The starting design was a helical minibinder of 78 residues, modelled against an anti-sigma factor antagonist from Gammaproteobacteria. All structures and outcomes described here came from computation, and none was measured in an experiment.

Target sequence: MRYEISQQGNSTVLQVNEERFDAKLAPQFREVLETLTPDLSPNVVLDISNVKFMDSSGLGAVMGVYKMLRDKKIAVANAQKPVQDLFKLTRMDRLIKTYTSVDEALATAV

Starting binder: SDLEERIEFLEGLLAALQKLVAGGLDKADEVAAKIEDPGIKEIIKDNFGKHFSAEEIKDIMEDIRAKIEQLKEELANQ

This is the structural model for those sequences.
């Protein structure tokens, strides 16, 4: 999985640099988050600005990481319309706060 | 197409939620065990089986039905 990671105050920003969040990507995403867990800040922002498509495997992977990182605050930023609709439809946005930008997520993560 | 894949996912999720409501939320693990799609299995077990009431799930199911109808209309107009 192509990604970038940065630390900004009490937040880790993980940018997913893939267009399809599907059955191919899902296990790679889980492995990356599992590997990074010791180094994650108390607030984690998933920047999915590049993701154009998400299926059941992608949504399941996001839920799995939410469960894995239950002692942290996890947010999603920059979801494109089809993905944002999926989060709203499944009420994932009740469990994982969504933001229109990383800057907004960082401003409220404190 | 992406539209067709999205419709298939939502139809599978709707069918799984129907089974969850019929079987009872306290049996989410048993319902999930019969689901072949690994992503839907996890969503049933870890999201819908843990965080929502049966009434909320029925509301979500109605929203999913409406979304499927919308997407099928979009697919037909391509």
């Amino acid at each position: 999985m192509r990604y970038e990671i940065s630390q900004q105050g009490n937040s880790t920003v993980l940018q997913v640099n893939e267009e399809r969040f599907d059955a191919k990507l899902a296990p790679q995403f889980r492995e990356v988050l599992e590997t990074l867990t010791p180094d994650l800040s108390p607030n984690v922002v998933l920047d999915i600005s590049n993701v154009k498509f998400m299926d059941s495997s992608g949504l399941g992977a996001v839920m799995g990481v939410y469960k894995m990182l239950r002692d942290k605050k996890i947010a999603v930023a920059n979801a494109q319309k089809p993905v944002q609709d999926l989060f709203k439809l499944t009420r994932m946005d009740r469990l994982i706060k969504t933001y229109t930008s990383v800057d907004e997520a960082l401003a409220t993560a404190v | 197409s992406d539209l067709e894949e999205r419709i298939e996912f939502l139809e599978g999720l709707l069918a799984a939620l129907q089974k969850l409501v019929a079987g009872g939320l306290d049996k989410a693990d048993e319902v999930a065990a019969k689901i072949e799609d690994p992503g839907i299995k996890e969503i049933i077990k870890d999201n819908f089986g843990k965080h929502f009431s049966a009434e909320e799930i029925k509301d979500i199911m109605e929203d999913i039905r409406a979304k499927i109808e919308q997407l099928k209309e979009e697919l037909a107009n391509q």

Three binder helices met the target. On helix 1, Asp2 and Glu5 formed salt bridges with target Arg20, while Phe9 lay against target Asp55, Ser56 and Leu86. Helix 3 ran across a largely nonpolar surface made of target Leu59, Gly60, Met63, Thr90 and Leu95. Helix 4 covered target Leu89 and paired charges with target Asp85, Arg91 and Arg94. Each candidate was built from the best design so far, called the reference, and compared with it.

## Candidate 1: positions 51, 60 and 64

Changing histidine 51 to valine, isoleucine 60 to tyrosine and isoleucine 64 to phenylalanine gave a large predicted loss. The original residues had rested on target Leu95, Arg91 and Leu89, respectively. The candidate could not be placed reliably on the target, so its contacts were unknown. Two aromatic rings one turn apart may have crowded the face of helix 4.

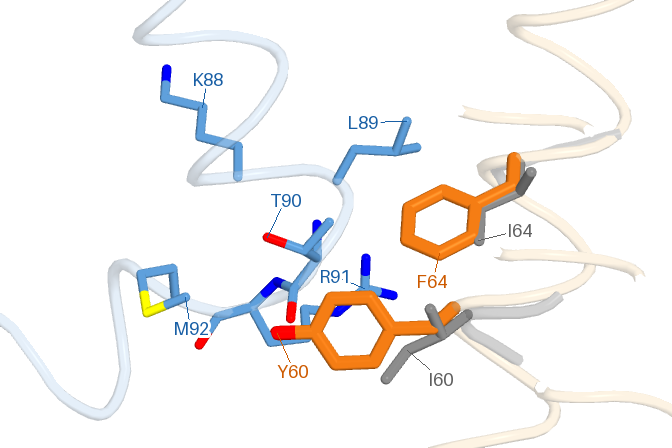
Isoleucine 60 to tyrosine and isoleucine 64 to phenylalanine, overlaid on the reference pose, with old side chains in gray, new ones in orange and target Lys88 through Met92 in blue. These views use one predicted model apiece and draw its polar contacts as dashes; a bond that most other predictions lack is treated as absent in the text.

## Candidate 2: position 2

With aspartate 2 changed to tyrosine, the design ranked about the same, and the reference was kept. The aspartate's salt bridge to target Arg20 gave way to ring packing against target Arg20, Lys52 and Phe53. Elsewhere, some packing was added and binder Asn47 lost its hydrogen bond to the target. The extra surface contact may have roughly paid for the missing polar bonds.

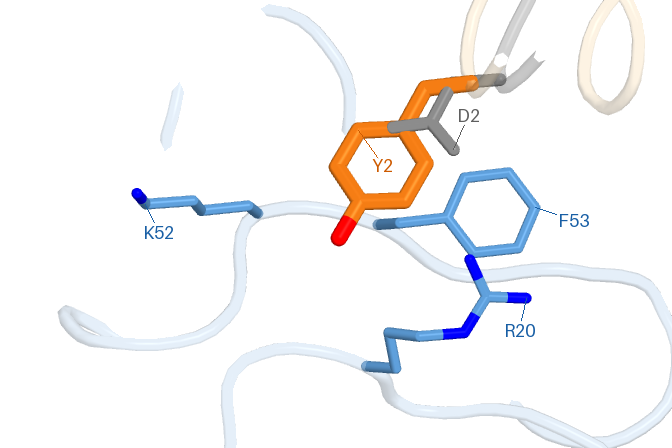
Aspartate 2 to tyrosine, beside target Arg20, Lys52 and Phe53.

## Candidate 3: positions 40 and 56

The candidate combining isoleucine 40 to valine with glutamate 56 to isoleucine was predicted to bind more weakly. Valine, one carbon smaller, only grazed target Ser56, on which the isoleucine had rested. At position 56, the salt bridge to target Arg94 vanished and left little contact in its place. Either loosening could account for the result.

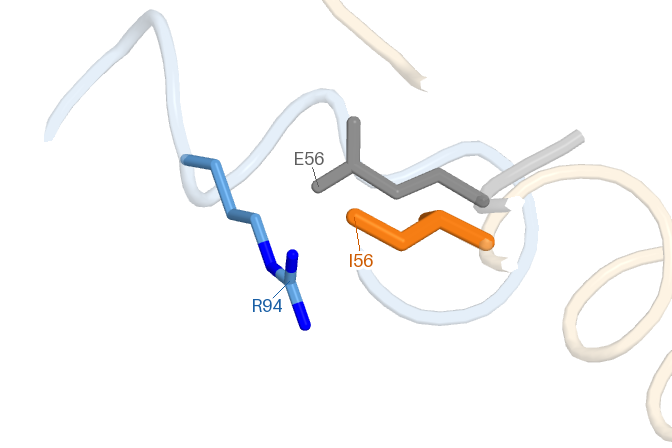
Glutamate 56 to isoleucine, with target Arg94.

## Candidate 4: positions 9 and 52

Phenylalanine 9 to lysine, together with phenylalanine 52 to glutamate, ranked far worse. Lys9 kept contact with target Asp55 but gave up Ser56 and Leu86. In the binder's loop, Glu52 formed a salt bridge with target Arg94 in place of the ring's packing on Arg91 and Arg94, and neighbouring binder His51 left target Leu95. One new charge pair apparently could not replace so much nonpolar contact.

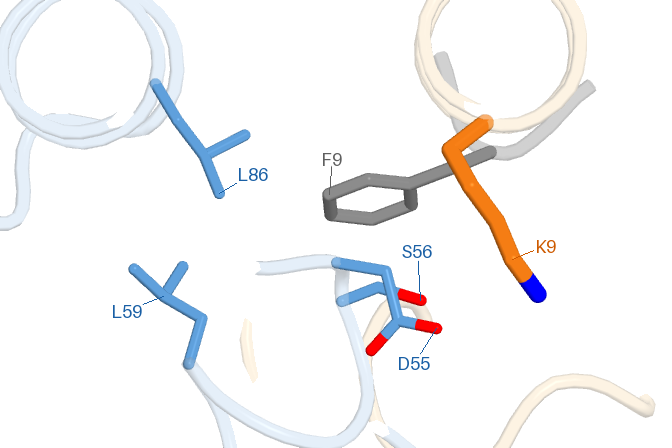
Phenylalanine 9 to lysine, among target Asp55, Ser56, Leu59 and Leu86.

## Candidate 5: positions 6, 63 and 67

A predicted loss followed from changing arginine 6 to isoleucine, aspartate 63 to glutamine and lysine 67 to histidine. Ile6 found new packing on target Phe53 and Leu86, but helix 4 lost its salt bridges. Gln63 held target Arg91 by a hydrogen bond, His67 merely lay against target Asp85 and Leu89, and the unchanged Glu56 no longer paired with target Arg94. Those charge pairs were probably worth more than the contacts gained.

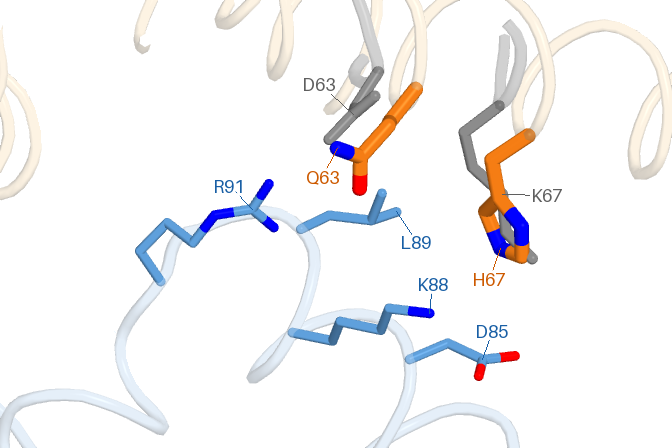
Lysine 67 to histidine and aspartate 63 to glutamine, facing target Asp85, Lys88, Leu89 and Arg91.

## Candidate 6: positions 9, 48 and 63

This candidate changed phenylalanine 9 to tyrosine, phenylalanine 48 to glutamine and aspartate 63 to isoleucine, and was expected to be a much weaker binder. No dependable model of the complex emerged. Judging from the reference, the changes brought a hydroxyl toward the patch around target Leu86, took a ring off target Thr90 and removed the charged partner of target Arg91. Their separate costs could not be told apart.

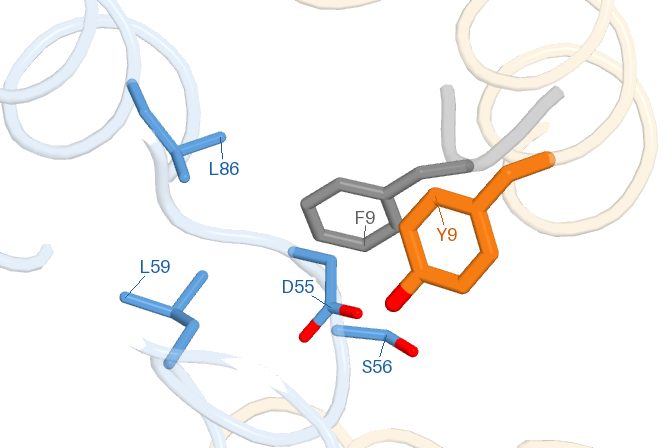
Phenylalanine 9 to tyrosine, superimposed on the reference pose near target Asp55, Ser56, Leu59 and Leu86.

## Candidate 7: positions 43, 46 and 60

Isoleucine 43 to tyrosine, aspartate 46 to glutamate and isoleucine 60 to tryptophan together produced a large predicted loss. Locally the new residues looked well served. Tyr43 and Trp60 made hydrogen bonds to the target backbone at Thr90 and Leu89, respectively, and Glu46 kept the salt bridge to target Lys67. However, binder Asn47 lost its hydrogen bond to the Thr90 backbone, and binder Phe48 lost its packing on the same residue. The bulky rings may have made their contacts by displacing more useful ones.

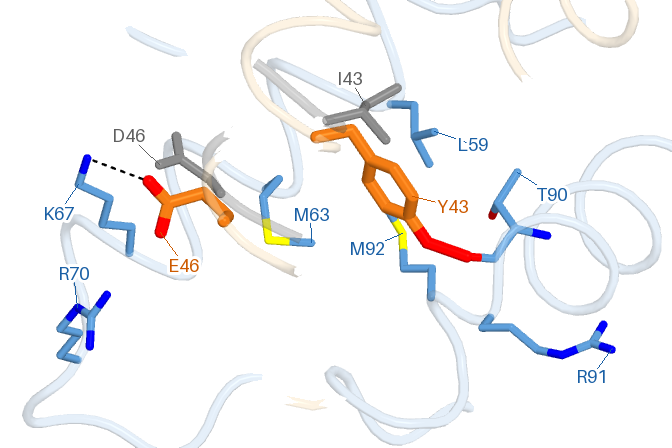
Isoleucine 43 to tyrosine and aspartate 46 to glutamate, with target residues including Leu59, Met63, Lys67 and Thr90.

## Candidate 8: positions 52, 64 and 67

After changing phenylalanine 52 to leucine, isoleucine 64 to phenylalanine and lysine 67 to valine, the design ranked far worse. Its placement was too uncertain for contacts to be read. In the reference, Phe52 lay on target Arg91 and Arg94, while Ile64 and Lys67 shared target Leu89. Valine could not have preserved the lysine's salt bridge to target Asp85, one possible cause among several.

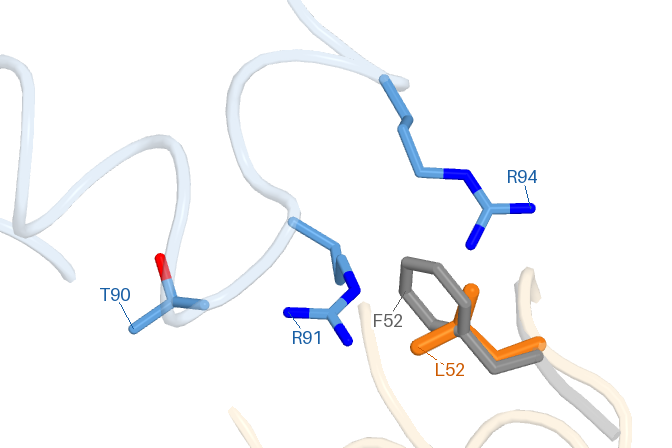
Phenylalanine 52 to leucine, near target Thr90, Arg91 and Arg94.

## Candidate 9: position 53

Serine 53 to proline left the ranking essentially unchanged and was not carried forward. Neither residue made lasting contact with the target. Proline restricts the backbone, but this loop seemed to accept it without cost or benefit.

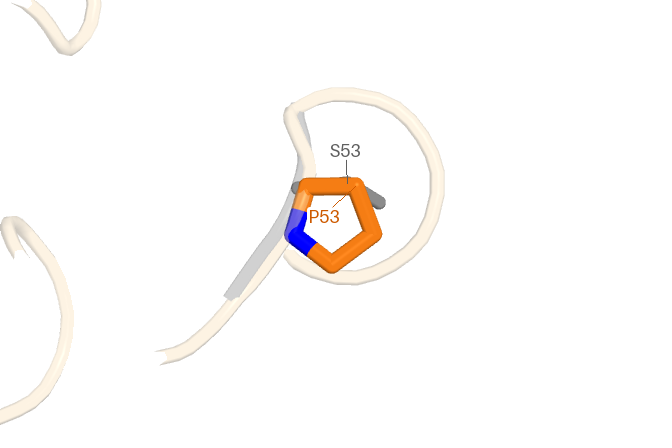
Serine 53 to proline, with no target residue near enough to be shown.

## Candidate 10: positions 13 and 50

With leucine 13 changed to methionine and lysine 50 to arginine, the binder was predicted to bind more weakly. Leu13 had lightly brushed target Thr90, and Lys50 had sat near the like charge of target Lys67. Neither replacement engaged the target consistently, and the contacts offered no clear explanation for the loss.

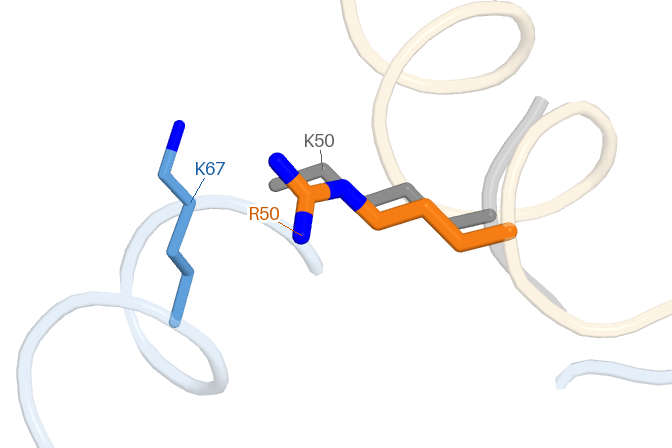
Lysine 50 to arginine, with target Lys67.

## Candidate 11: position 46

The single change of aspartate 46 to tyrosine ranked worse. The ring still lay against target Met63 and Lys67, but the salt bridge to that lysine was gone. Since no other contact shifted, the negative charge was probably what made aspartate preferable here.

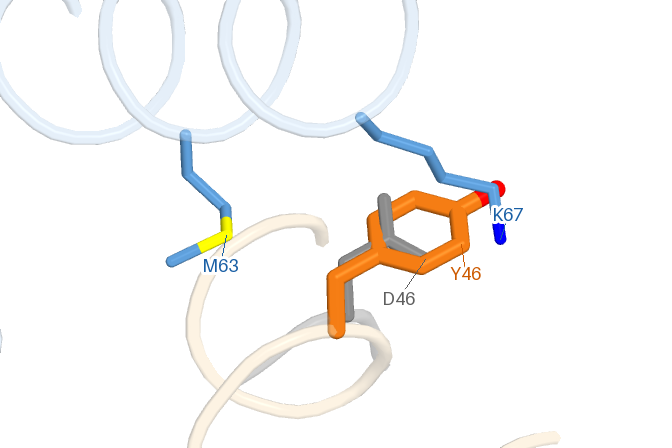
Aspartate 46 to tyrosine, against target Met63 and Lys67.

## Candidate 12: position 52

On its own, phenylalanine 52 to leucine gave a predicted gain and became the new reference. Leucine stayed on target Arg91 and let go of Arg94. Contacts also shifted farther away: binder Arg6 settled on target Pro82, and binder Glu42 traded its salt bridge with target Arg30 for packing on Met63. The smaller nonpolar side chain may have let the binder seat more comfortably, though no single contact explained the gain. The result suggested that the loss in candidate 8 arose from positions 64 and 67, or from the combination.

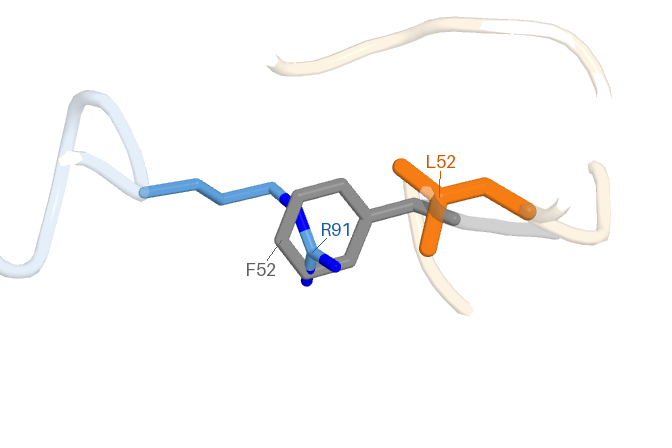
Phenylalanine 52 to leucine beside target Arg91, with the earlier binder overlaid on the new pose.

## Candidate 13: positions 2, 47 and 60

Changing aspartate 2 to glutamate, asparagine 47 to histidine and isoleucine 60 to valine yielded a design expected to be a stronger binder, and all three changes were carried forward. Glu2 retained the contacts with target Arg20 and Phe53, and Val60 remained on target Arg91. His47 preserved the hydrogen bond to the backbone of target Thr90, while exchanging asparagine's contacts with Arg91 for packing on Met92 and Leu95. Binder Glu42 also regained its salt bridge to target Arg30.

Histidine offers both a hydrogen-bonding group and a flat ring, which suits a backbone site flanked by nonpolar side chains. It was a plausible contributor, but it was never tested alone.

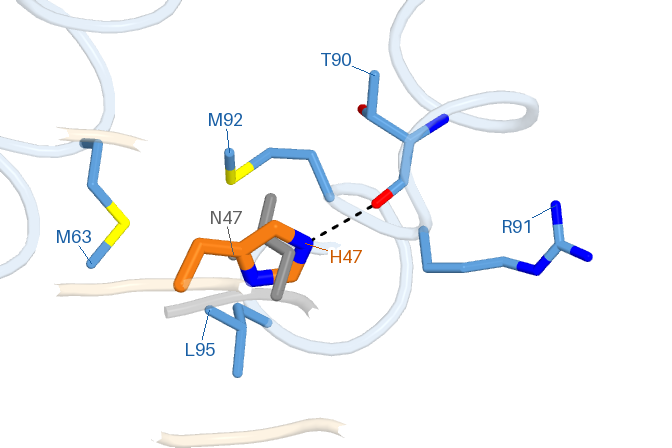
Asparagine 47 to histidine, among target Met63, Thr90, Arg91, Met92 and Leu95.

## Candidate 14: positions 6 and 41

Arginine 6 to threonine, paired with lysine 41 to arginine, ranked better, and both changes entered the reference. Arg6 had lain against target Phe53, which Thr6 scarcely reached, and position 41 had no persistent target contact before or after. The contacts therefore did not account for the gain, which may have come from an effect within the binder.

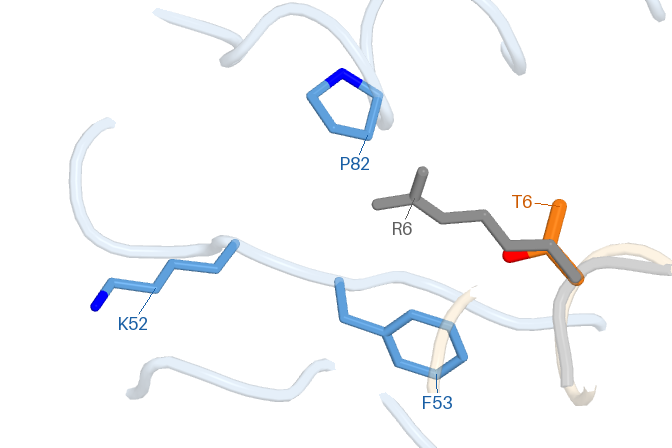
Arginine 6 to threonine, near target Lys52, Phe53 and Pro82.

## Candidate 15: positions 46 and 47

Aspartate 46 to glutamate and histidine 47 to alanine brought a predicted loss. Glu46 maintained the packing on target Met63 and the salt bridge to target Lys67. Ala47 still touched Met63, but it lost target Met92 and Leu95 along with the hydrogen bond to Thr90, and binder Glu42 parted from target Arg30. Removal of the histidine ring seemed the likelier cause, although a cost from the longer acid could not be excluded.

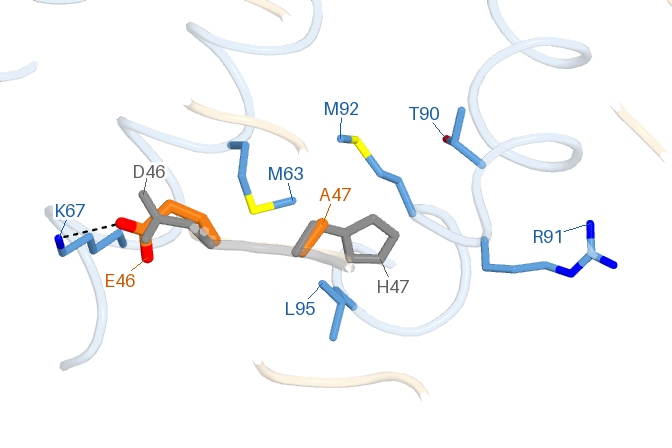
Histidine 47 to alanine and aspartate 46 to glutamate, with target Met63, Lys67, Thr90, Arg91, Met92 and Leu95.

## Candidate 16: positions 60 and 67

With valine 60 changed to tyrosine and lysine 67 to isoleucine, the design was predicted to bind far more weakly. It had no trustworthy position on the target. In the reference, Val60 rested on target Arg91, and binder Lys67 paired with target Asp85 while lying across Leu89. Every candidate with an aromatic residue at 60, or without lysine at 67, had ranked worse, though always with other changes present.

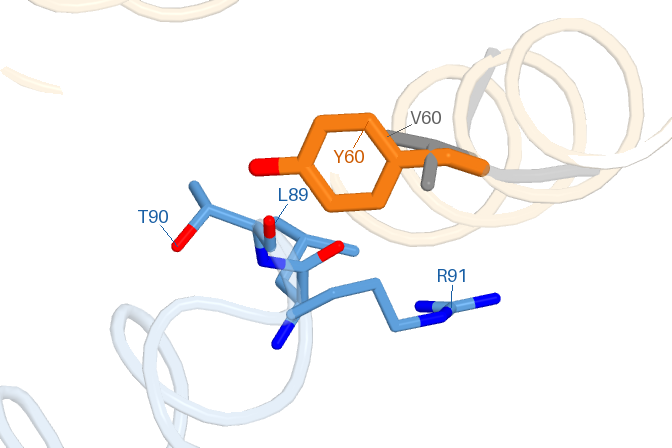
Valine 60 to tyrosine, placed on the reference pose beside target Leu89, Thr90 and Arg91.

## The final design and what the predictions favored

Candidate 14 was the best design overall. It ranked far better than the start, and its interface was predicted with confidence. It differed from the starting binder by carrying Glu2, Thr6, Arg41, His47, Leu52 and Val60.

Final binder: SELEETIEFLEGLLAALQKLVAGGLDKADEVAAKIEDPGIREIIKDHFGKHLSAEEIKDVMEDIRAKIEQLKEELANQ

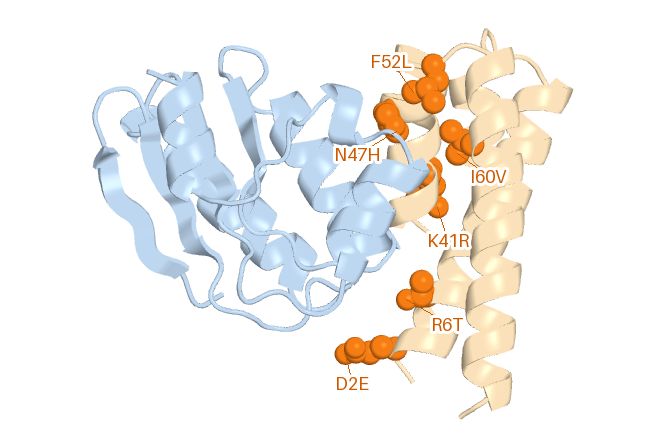
The final complex, with the target in pale blue, the binder in pale orange and side chains that differ from the start as orange spheres.

The predictions favored a closely fitted, mostly nonpolar centre. Binder Phe9 lay by target Ser56 and Leu86, Ile40 on target Ser56, Ile43 on target Leu59 and Gly60, Phe48 on target Thr90, and Leu10 and Ile64 on target Leu89. Modest aliphatic side chains at 52 and 60 suited the flank of target Arg91. Position 47 appeared best served by a residue such as histidine, able to bond to the target backbone at Thr90 while covering Met63, Met92 and Leu95.

Around that centre, they favored complementary charges: an acid at 46 for target Lys67, acids at 56 and 63 for target Arg94 and Arg91, and lysine at 67 for target Asp85. Of these, only position 46 was tested alone. Acids at 2 and 5 met target Arg20, and one at 42 met target Arg30, although position 2 also tolerated tyrosine.

The predictions disfavored designs with aromatic rings at 43, 60 or 64, more polar replacements for Phe9 or Phe48, or uncharged residues in place of the salt bridges at 46 and along helix 4. Most of these warnings rested on combined changes, so they describe patterns to avoid more firmly than they assign a cost to any one residue.